Client: The target is a plasmid stabilization protein from Hyphomicrobiales: MRSIRVSRTFNDQLNALLAYGEERFGRAVAEEKKTLVYAIIRDHLAWFPASHIRDPELGLHFYPVTHTPFTLVYDFDEAELRIHFVLHQRADRGSLDPGDVAW

The starting binder is a nanobody, numbered sequentially along its chain: QVQLVESGGGSVQAGGSLRLSCAASGVTGPIYSMGWFRQAPGKQREFVAAIIVSTGKTYYADSVKGRFTITRDNAKNTMYLQMDSLKPEDTAVYYCNALIEINELYYKAYWGQGTQVTVSS

Folding the sequences together gives this model.
């Protein structure tokens, strides 16, 4: 089990995505998506972070969260799992800048 | 100061049973999950079992599924691992751990010092 740190950037991005989902689909659906995202982080990635594709140029892993339109962007070592960003599946990944993360 | 203390380790013949305990003390935030890892000599530490505190949901490594049962006593902040049908390959130091919410941005993992389990053939 690793300690888990999420960036402030991730928190802001997730809140914005959930607010849009709440407006379109209601509070219950938005809360379900939030629950799924955090369950993947705490119940899966904290234990098995190497199970998904690493982008060698960015040095980050990308994990699409099943039953959501969201992709987690993260790195890790033996002690810590670090969630940098959350992207919508339709986001332009070519504009992603790892240096834009705020912790 | 968060402390995790394992107990219940020892030596047993193959096919036997042991029950490990992990008591958590000094906890000021919510415990999100607790679990067991093990490390045999010359091997990497591996996952054994986990329990999510709020839901009671459990997870097991394939190698122990059906033989080991993780439970938790909420009133005592104590987690247990019932280990049945033990095999020599279960011989290892068993570590408990807990994932504790510090704030919305940070969950800290804490580890016990380990307890030895030895299964003789």
């Amino acid at each position: 089990m690793r300690s888990i740190r999420v960036s402030r950037t991730f928190n802001d991005q997730l809140n914005a995505l959930l607010a849009y989902g709440e407006e379109r689909f209601g509070r219950a659906v938005a809360e379900e998506k939030k629950t799924l995202v955090y369950a993947i982080i705490r119940d899966h990635l904290a234990w098995f972070p190497a199970s998904h594709i690493r982008d060698p140029e960015l040095g980050l892993h990308f994990y699409p969260v099943t039953h959501t339109p969201f992709t987690l962007v993260y790195d890790f070592d033996e002690a810590e799992l670090r969630i940098h960003f959350v992207l919508h599946q339709r986001a332009d990944r070519g504009s992603l800048d790892p240096g834009d993360v705020a912790w | 100061q968060v402390q995790l203390v394992e107990s219940g380790g020892g030596s047993v013949q193959a096919g036997g049973s042991l029950r490990l305990s992990c008591a958590a003390s000094g906890v000021t935030g919510p415990i999100y999950s607790m679990g067991w890892f093990r490390q045999a000599p010359g091997k990497q530490r591996e996952f054994v079992a986990a329990i999510i505190v709020s839901t009671g949901k459990t997870y097991y490594a394939d190698s122990v599924k059906g033989r080991f049962t993780i439970t938790r006593d909420n009133a005592k902040n104590t987690m247990y691992l019932q280990m049945d049908s033990l095999k020599p390959e279960d011989t290892a130091v068993y570590y408990c751990n807990a994932l504790i919410e510090i704030n919305e941005l940070y969950y800290k993992a804490y580890w016990g010092q380990g307890t030895q389990v030895t299964v003789s053939s």

Consultant: Every structure and outcome here is computed by prediction rather than measured.

Client: Is Y32->F predicted to make this binder stickier to the target?

Consultant: Yes, stickier, and it becomes the reference. Without its hydroxyl, this CDR1 ring stays against target R42 but stops bonding to D43. Binder S33 gains a hydrogen bond to target W47, and binder Y59 reaches target F48, which may outweigh the loss.

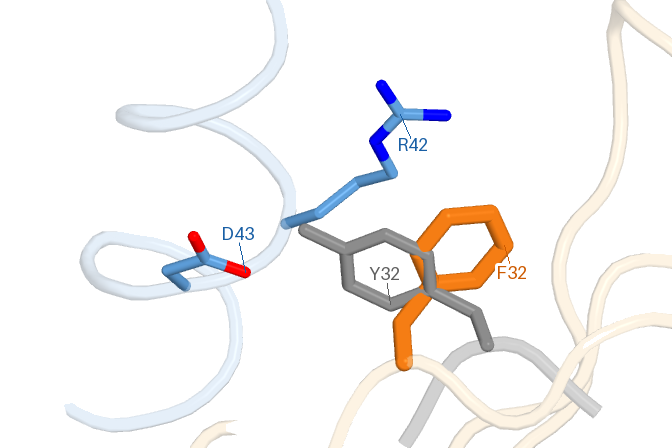
Y32->F beside target R42 and D43, with the old side chain gray, the new one orange and target residues blue. Here and below, any dashes link polar atoms that lie close in one sampled model; the discussion ignores those that don't recur across predictions.

Client: How does F32->Y/G35->K/Y59->F stack up against the reference on predicted binding?

Consultant: Behind it. Y32 regains its bond to target D43 and K35 reaches target M1, but F59 has no stable contact. Binder S33 and F47 also leave target W47 and F48 respectively, so a looser hold on that aromatic pair may be the cost.

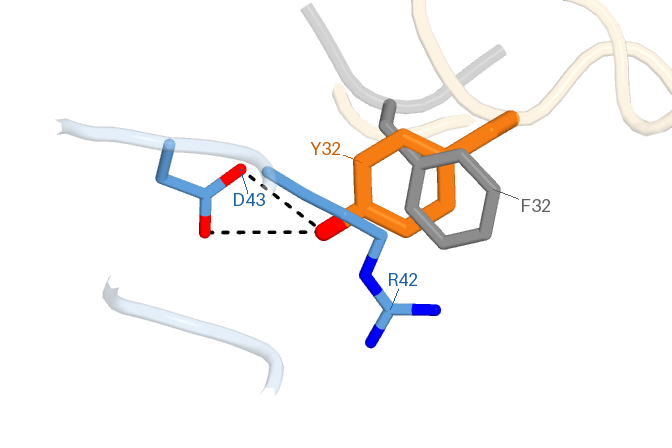
F32->Y with target R42 and D43.

Client: Does I52->P show enhanced affinity in the predictions?

Consultant: No, comparable, so the reference stays. Proline in CDR2 rests against target D43 as isoleucine does. New hydrogen bonds, from binder S54 to target D43 and binder N97 to the backbone of target M1, bring no clear benefit.

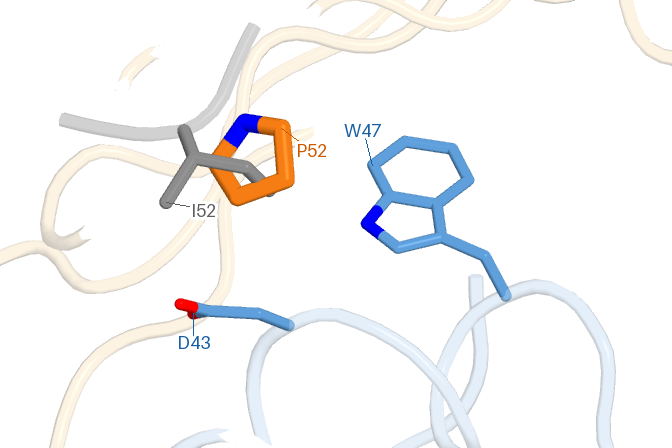
I52->P with target D43 and W47.

Client: True or false: F32->Y/S33->A/S54->R is expected to outbind the reference.

Consultant: False, it falls far short. Y32 bonds to target D43 again, but A33, lacking a hydroxyl, trades the bond to target W47 for contact with M1. R54 finds no lasting partner. The lost bond may matter, though these edits cannot be separated.

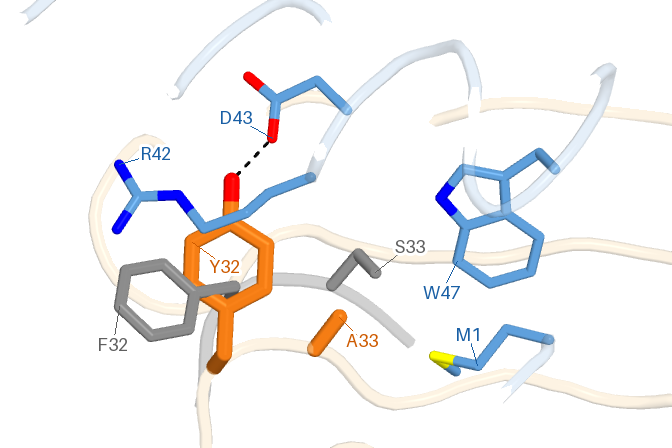
S33->A and F32->Y with target M1, R42, D43 and W47.

Client: Would G35->T/A50->P/I52->Q make the modelled binder stickier?

Consultant: No, less sticky. T35 and P50 both lie against target W47, and Q52 hydrogen-bonds to target D43. Yet binder S33 loses target W47 and binder F37 loses target M1. Added bulk around the tryptophan may displace better contacts.

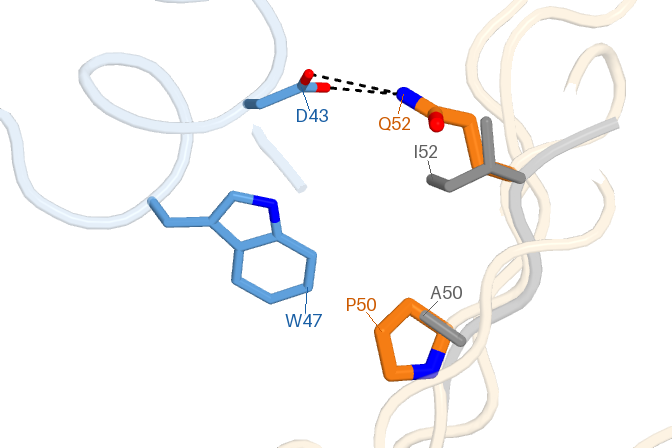
I52->Q and A50->P with target D43 and W47, the old binder laid onto the new pose.

Client: Where does F32->Y/S33->Y/Y106->F stand on predicted binding?

Consultant: Far behind. Y32 bonds to target D43, and F106 in CDR3 keeps the tyrosine's contacts with target S3 and R5. Y33 touches target M1 and W47 without serine's hydrogen bond, while binder F37, F47 and I52 each lose a partner. A ring at 33 may crowd this face.

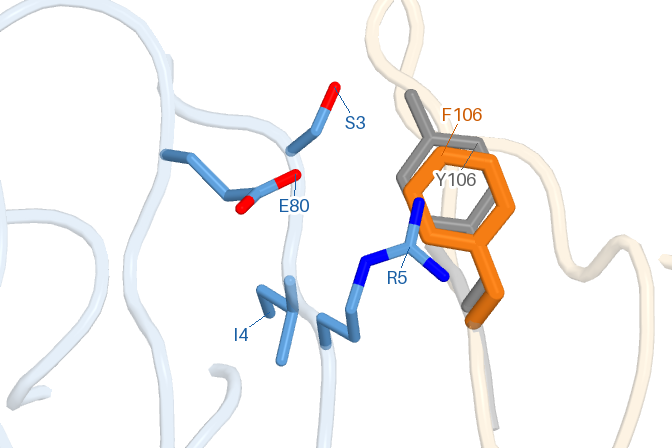
Y106->F with target S3, I4, R5 and E80.

Client: Does A109->Q enhance the computed affinity?

Consultant: No, it is greatly diminished. This CDR3 residue keeps its backbone bond to target S3 and adds a bond to the M1 backbone, but binder S33 loses its bond to target W47. Glutamine is probably too large to sit so near the start of the target chain.

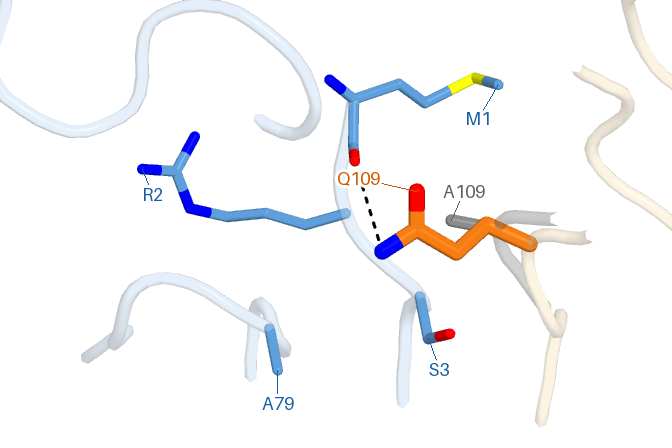
A109->Q with target M1, R2, S3 and A79.

Client: True or false: F32->D/L105->D/K108->Y would beat the reference in predicted binding.

Consultant: False, it does far worse, and no reliable complex emerges, so its contacts are unknown. In the reference, F32 meets target R42, L105 lies against target V6 and N11, and K108 only grazes target S3. Replacing hydrophobic contacts with charges is a plausible cause.

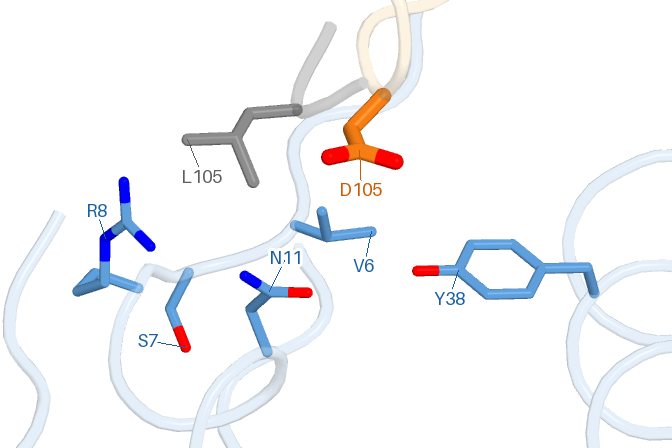
L105->D with target V6, S7, R8, N11 and Y38, the variant laid onto the earlier design's pose.

Client: Is the binder expected to be stickier with I52->D?

Consultant: No, far less sticky. Aspartate forms a salt bridge with target R42, but sits close to the equally negative target D43. Binder S33 loses target W47, and binder Y59 shifts from target F48 to D43. Repulsion and those losses probably outweigh the bridge.

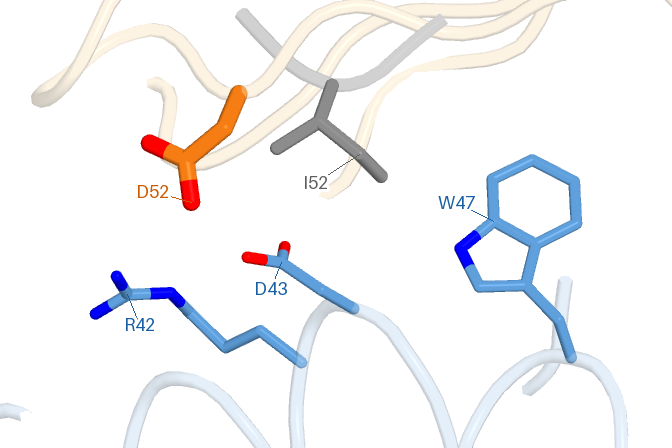
I52->D with target R42, D43 and W47.

Client: How does G29->F/I52->P/N97->V compare on predicted binding?

Consultant: Ahead, and all of these edits carry forward. V97 in CDR3 keeps asparagine's contact with target M1 and adds W47, a sensible hydrophobic match. P52 stays against target D43, and F29 makes no consistent contact. Proline alone makes little difference, so valine is a likely contributor, though it is not isolated.

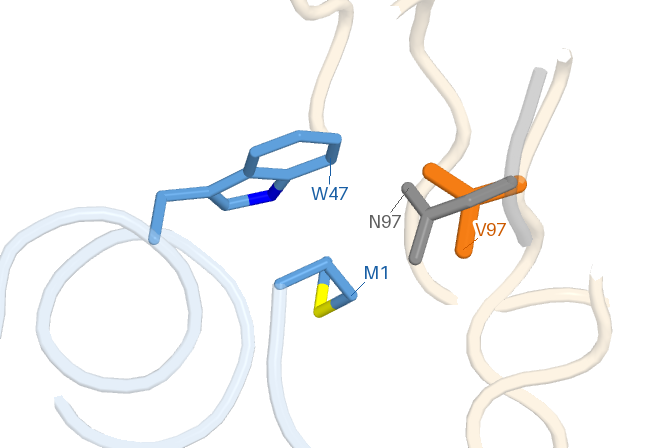
N97->V with target M1 and W47.

Client: Does F32->I/L99->F/Y106->L show enhanced affinity in the predictions?

Consultant: No, sharply diminished, with no trustworthy placement on the target. In the reference, L99 fits among target M1, I4 and R42, where phenylalanine may not have room. The other edits remove rings from beside target R42, S3 and R5. Any of these could be responsible.

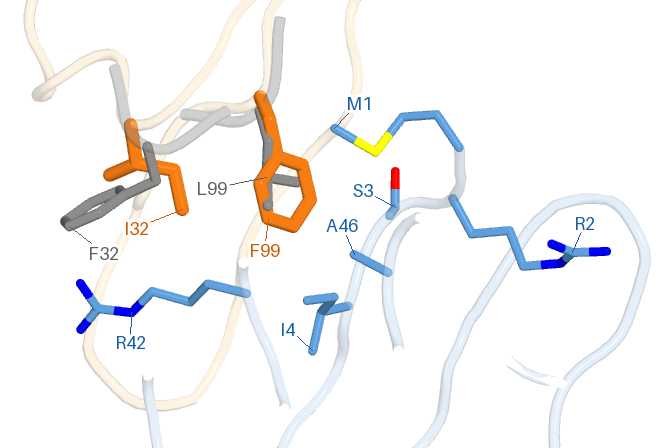
L99->F and F32->I with target M1, R2, S3, I4, R42 and A46.

Client: True or false: Y59->S/L105->F/Y106->F is predicted to outbind the reference.

Consultant: True, and it becomes the reference. F105 keeps leucine's backbone bond to target V6 and its contacts with V6 and N11, while also reaching R8. F106 still covers target S3 and R5, and S59 largely gives up target F48. Binder S33 gains a bond to the backbone of target R42, and binder W111 meets target M1. The broader ring at 105 may help, but the credit is shared.

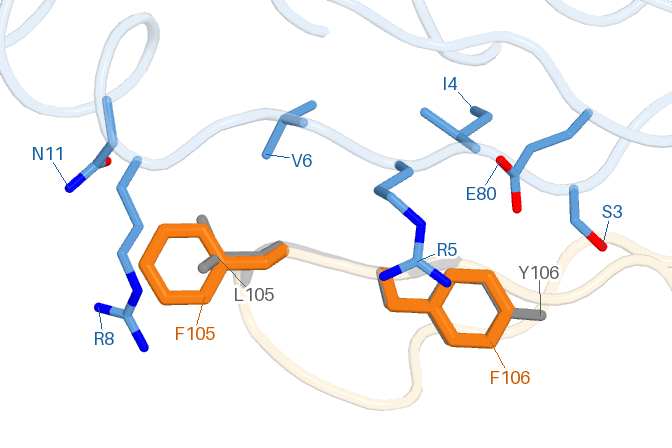
L105->F and Y106->F with target S3, I4, R5, V6, R8, N11 and E80.

Client: Does T55->N/E104->M/F106->L make the modelled binder stickier?

Consultant: No, less sticky. N55 stays clear of the target, and M104, like glutamate, only brushes target V6 and N11. L106 loses the ring's close fit with target S3 and R5, suggesting that this strand prefers a flat aromatic partner.

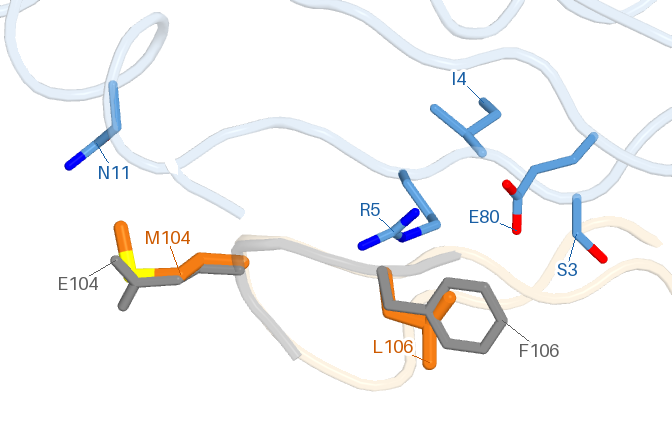
F106->L and E104->M with target S3, I4, R5, N11 and E80.

Client: How does F105->Y/F106->Q/Y107->I stack up on predicted binding?

Consultant: Far behind. Y105 adds contact with target S7, but Q106 only skims the target strand. I107 keeps the backbone bond to target I4 while losing tyrosine's hydrogen bond to R42, and binder L99 parts from both residues. Backbone pairing alone seems insufficient.

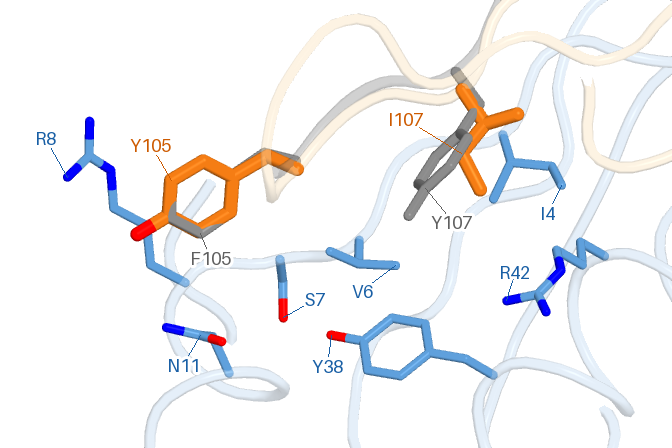
F105->Y and Y107->I with target I4, V6, S7, R8, N11, Y38 and R42.

Client: Is affinity expected to improve with S59->H/V97->A/F105->Y?

Consultant: No, it is diminished. H59 makes only glancing contacts, and Y105 again adds target S7. A97 loses target W47 and hardly reaches M1, so it may underfill that space. Binder S33 also loses its bond to the backbone of target R42.

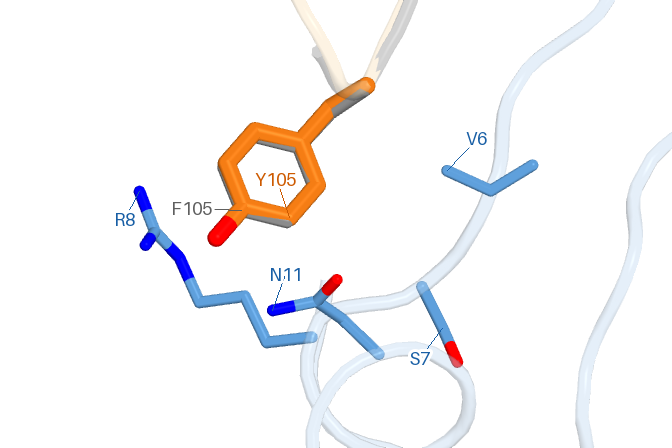
F105->Y with target V6, S7, R8 and N11.

Client: True or false: V97->F would outperform the reference in computed binding.

Consultant: False, it underperforms by a wide margin. Phenylalanine touches target M1 and W47 just as valine does, so the contacts do not explain the drop. The ring may simply be too big for the gap.

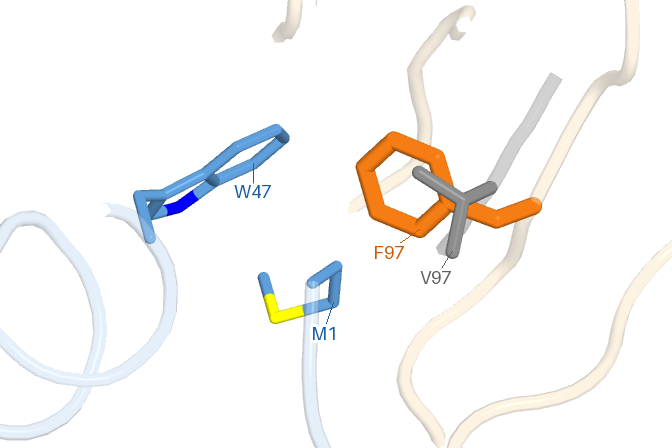
V97->F with target M1 and W47.

Client: Is F32->K/S33->A/F106->R predicted to make the binder stickier?

Consultant: No, less sticky. K32 still meets target R42, while R106 only grazes target I4 and R5, so each puts positive charge near an arginine. A33 loses serine's bonds to target R42, D43 and W47, and binder Y107 loses its bond to target R42. Both repulsion and lost bonds could contribute.

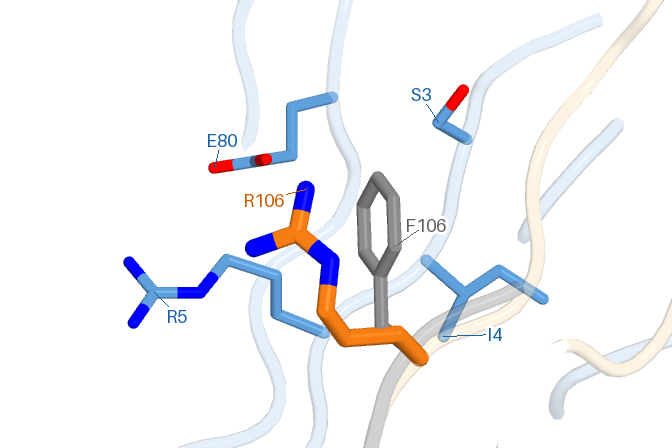
F106->R with target S3, I4, R5 and E80.

Client: Where does F32->N/V97->I/F105->I land on predicted binding?

Consultant: Far behind. N32 stays against target R42, but I97 loses target W47, and I105 keeps target V6 while losing R8 and N11. Binder S33 and W111 also shed contacts. Being hydrophobic is apparently not enough at 97 and 105 without a suitable shape.

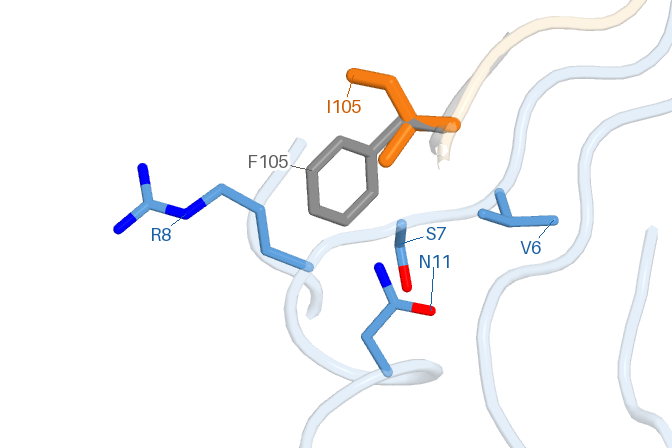
F105->I with target V6, S7, R8 and N11.

Client: Does Y107->R show enhanced affinity in the predictions?

Consultant: No, greatly diminished. Arginine keeps the backbone bond and contact with target I4, but loses both the packing and the hydrogen bond with target R42, plausibly through repulsion. Binder L99 also leaves target R42, and binder S33 loses its bond to that residue's backbone.

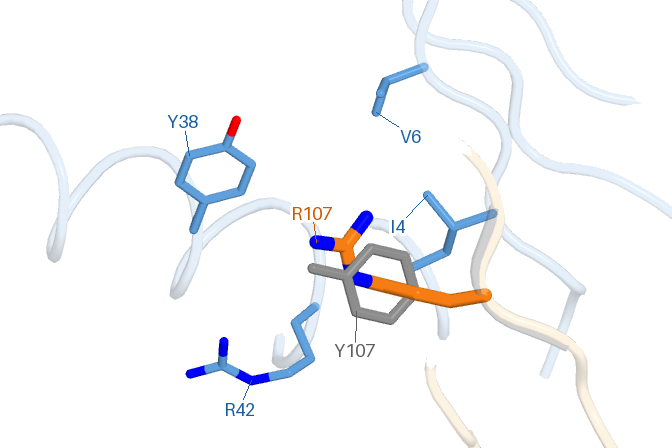
Y107->R with target I4, V6, Y38 and R42.

Client: Which design comes out best overall?

Consultant: The one carrying G29->F/Y32->F/I52->P/Y59->S/N97->V/L105->F/Y106->F. It is predicted to bind far better than the start, with a confidently modelled interface. Its sequence is: QVQLVESGGGSVQAGGSLRLSCAASGVTFPIFSMGWFRQAPGKQREFVAAIPVSTGKTSYADSVKGRFTITRDNAKNTMYLQMDSLKPEDTAVYYCVALIEINEFFYKAYWGQGTQVTVSS

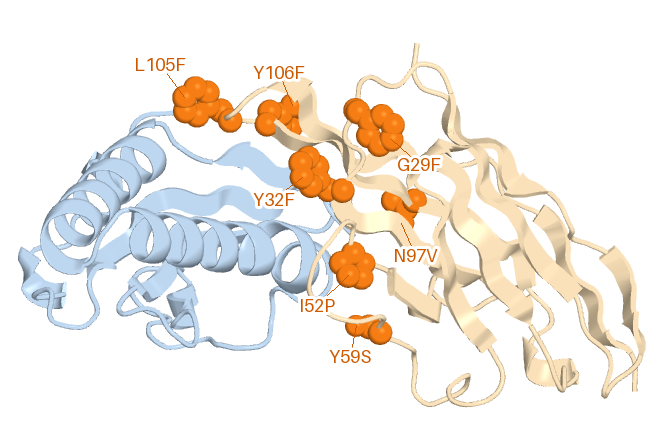
The whole final complex, with the target pale blue, the binder pale orange and side chains that differ from the start as orange spheres.

Client: What does this target want from a binder?

Consultant: The predictions favor a CDR3 that pairs with the target's first strand, through backbone bonds from binder 105, 107 and 109 to target V6, I4 and S3. They favor phenylalanine at 105, a ring at 106 over target S3 and R5, tyrosine at 107 against target R42, and a small alanine at 109.

Around target M1 and W47, they favor a close hydrophobic fit from binder V97, L99 and A50, backed by framework F37, F47 and W111. Near target R42 and D43, they favor binder F32, a small hydrogen-bonding serine at 33, and proline or isoleucine at 52.

The clearest things to avoid, each seen as a lone edit, are large side chains at binder 97 or 109, negative charge at 52 and positive charge at 107. A new hydrogen bond or salt bridge is no guarantee of better predicted binding, especially when existing contacts are lost.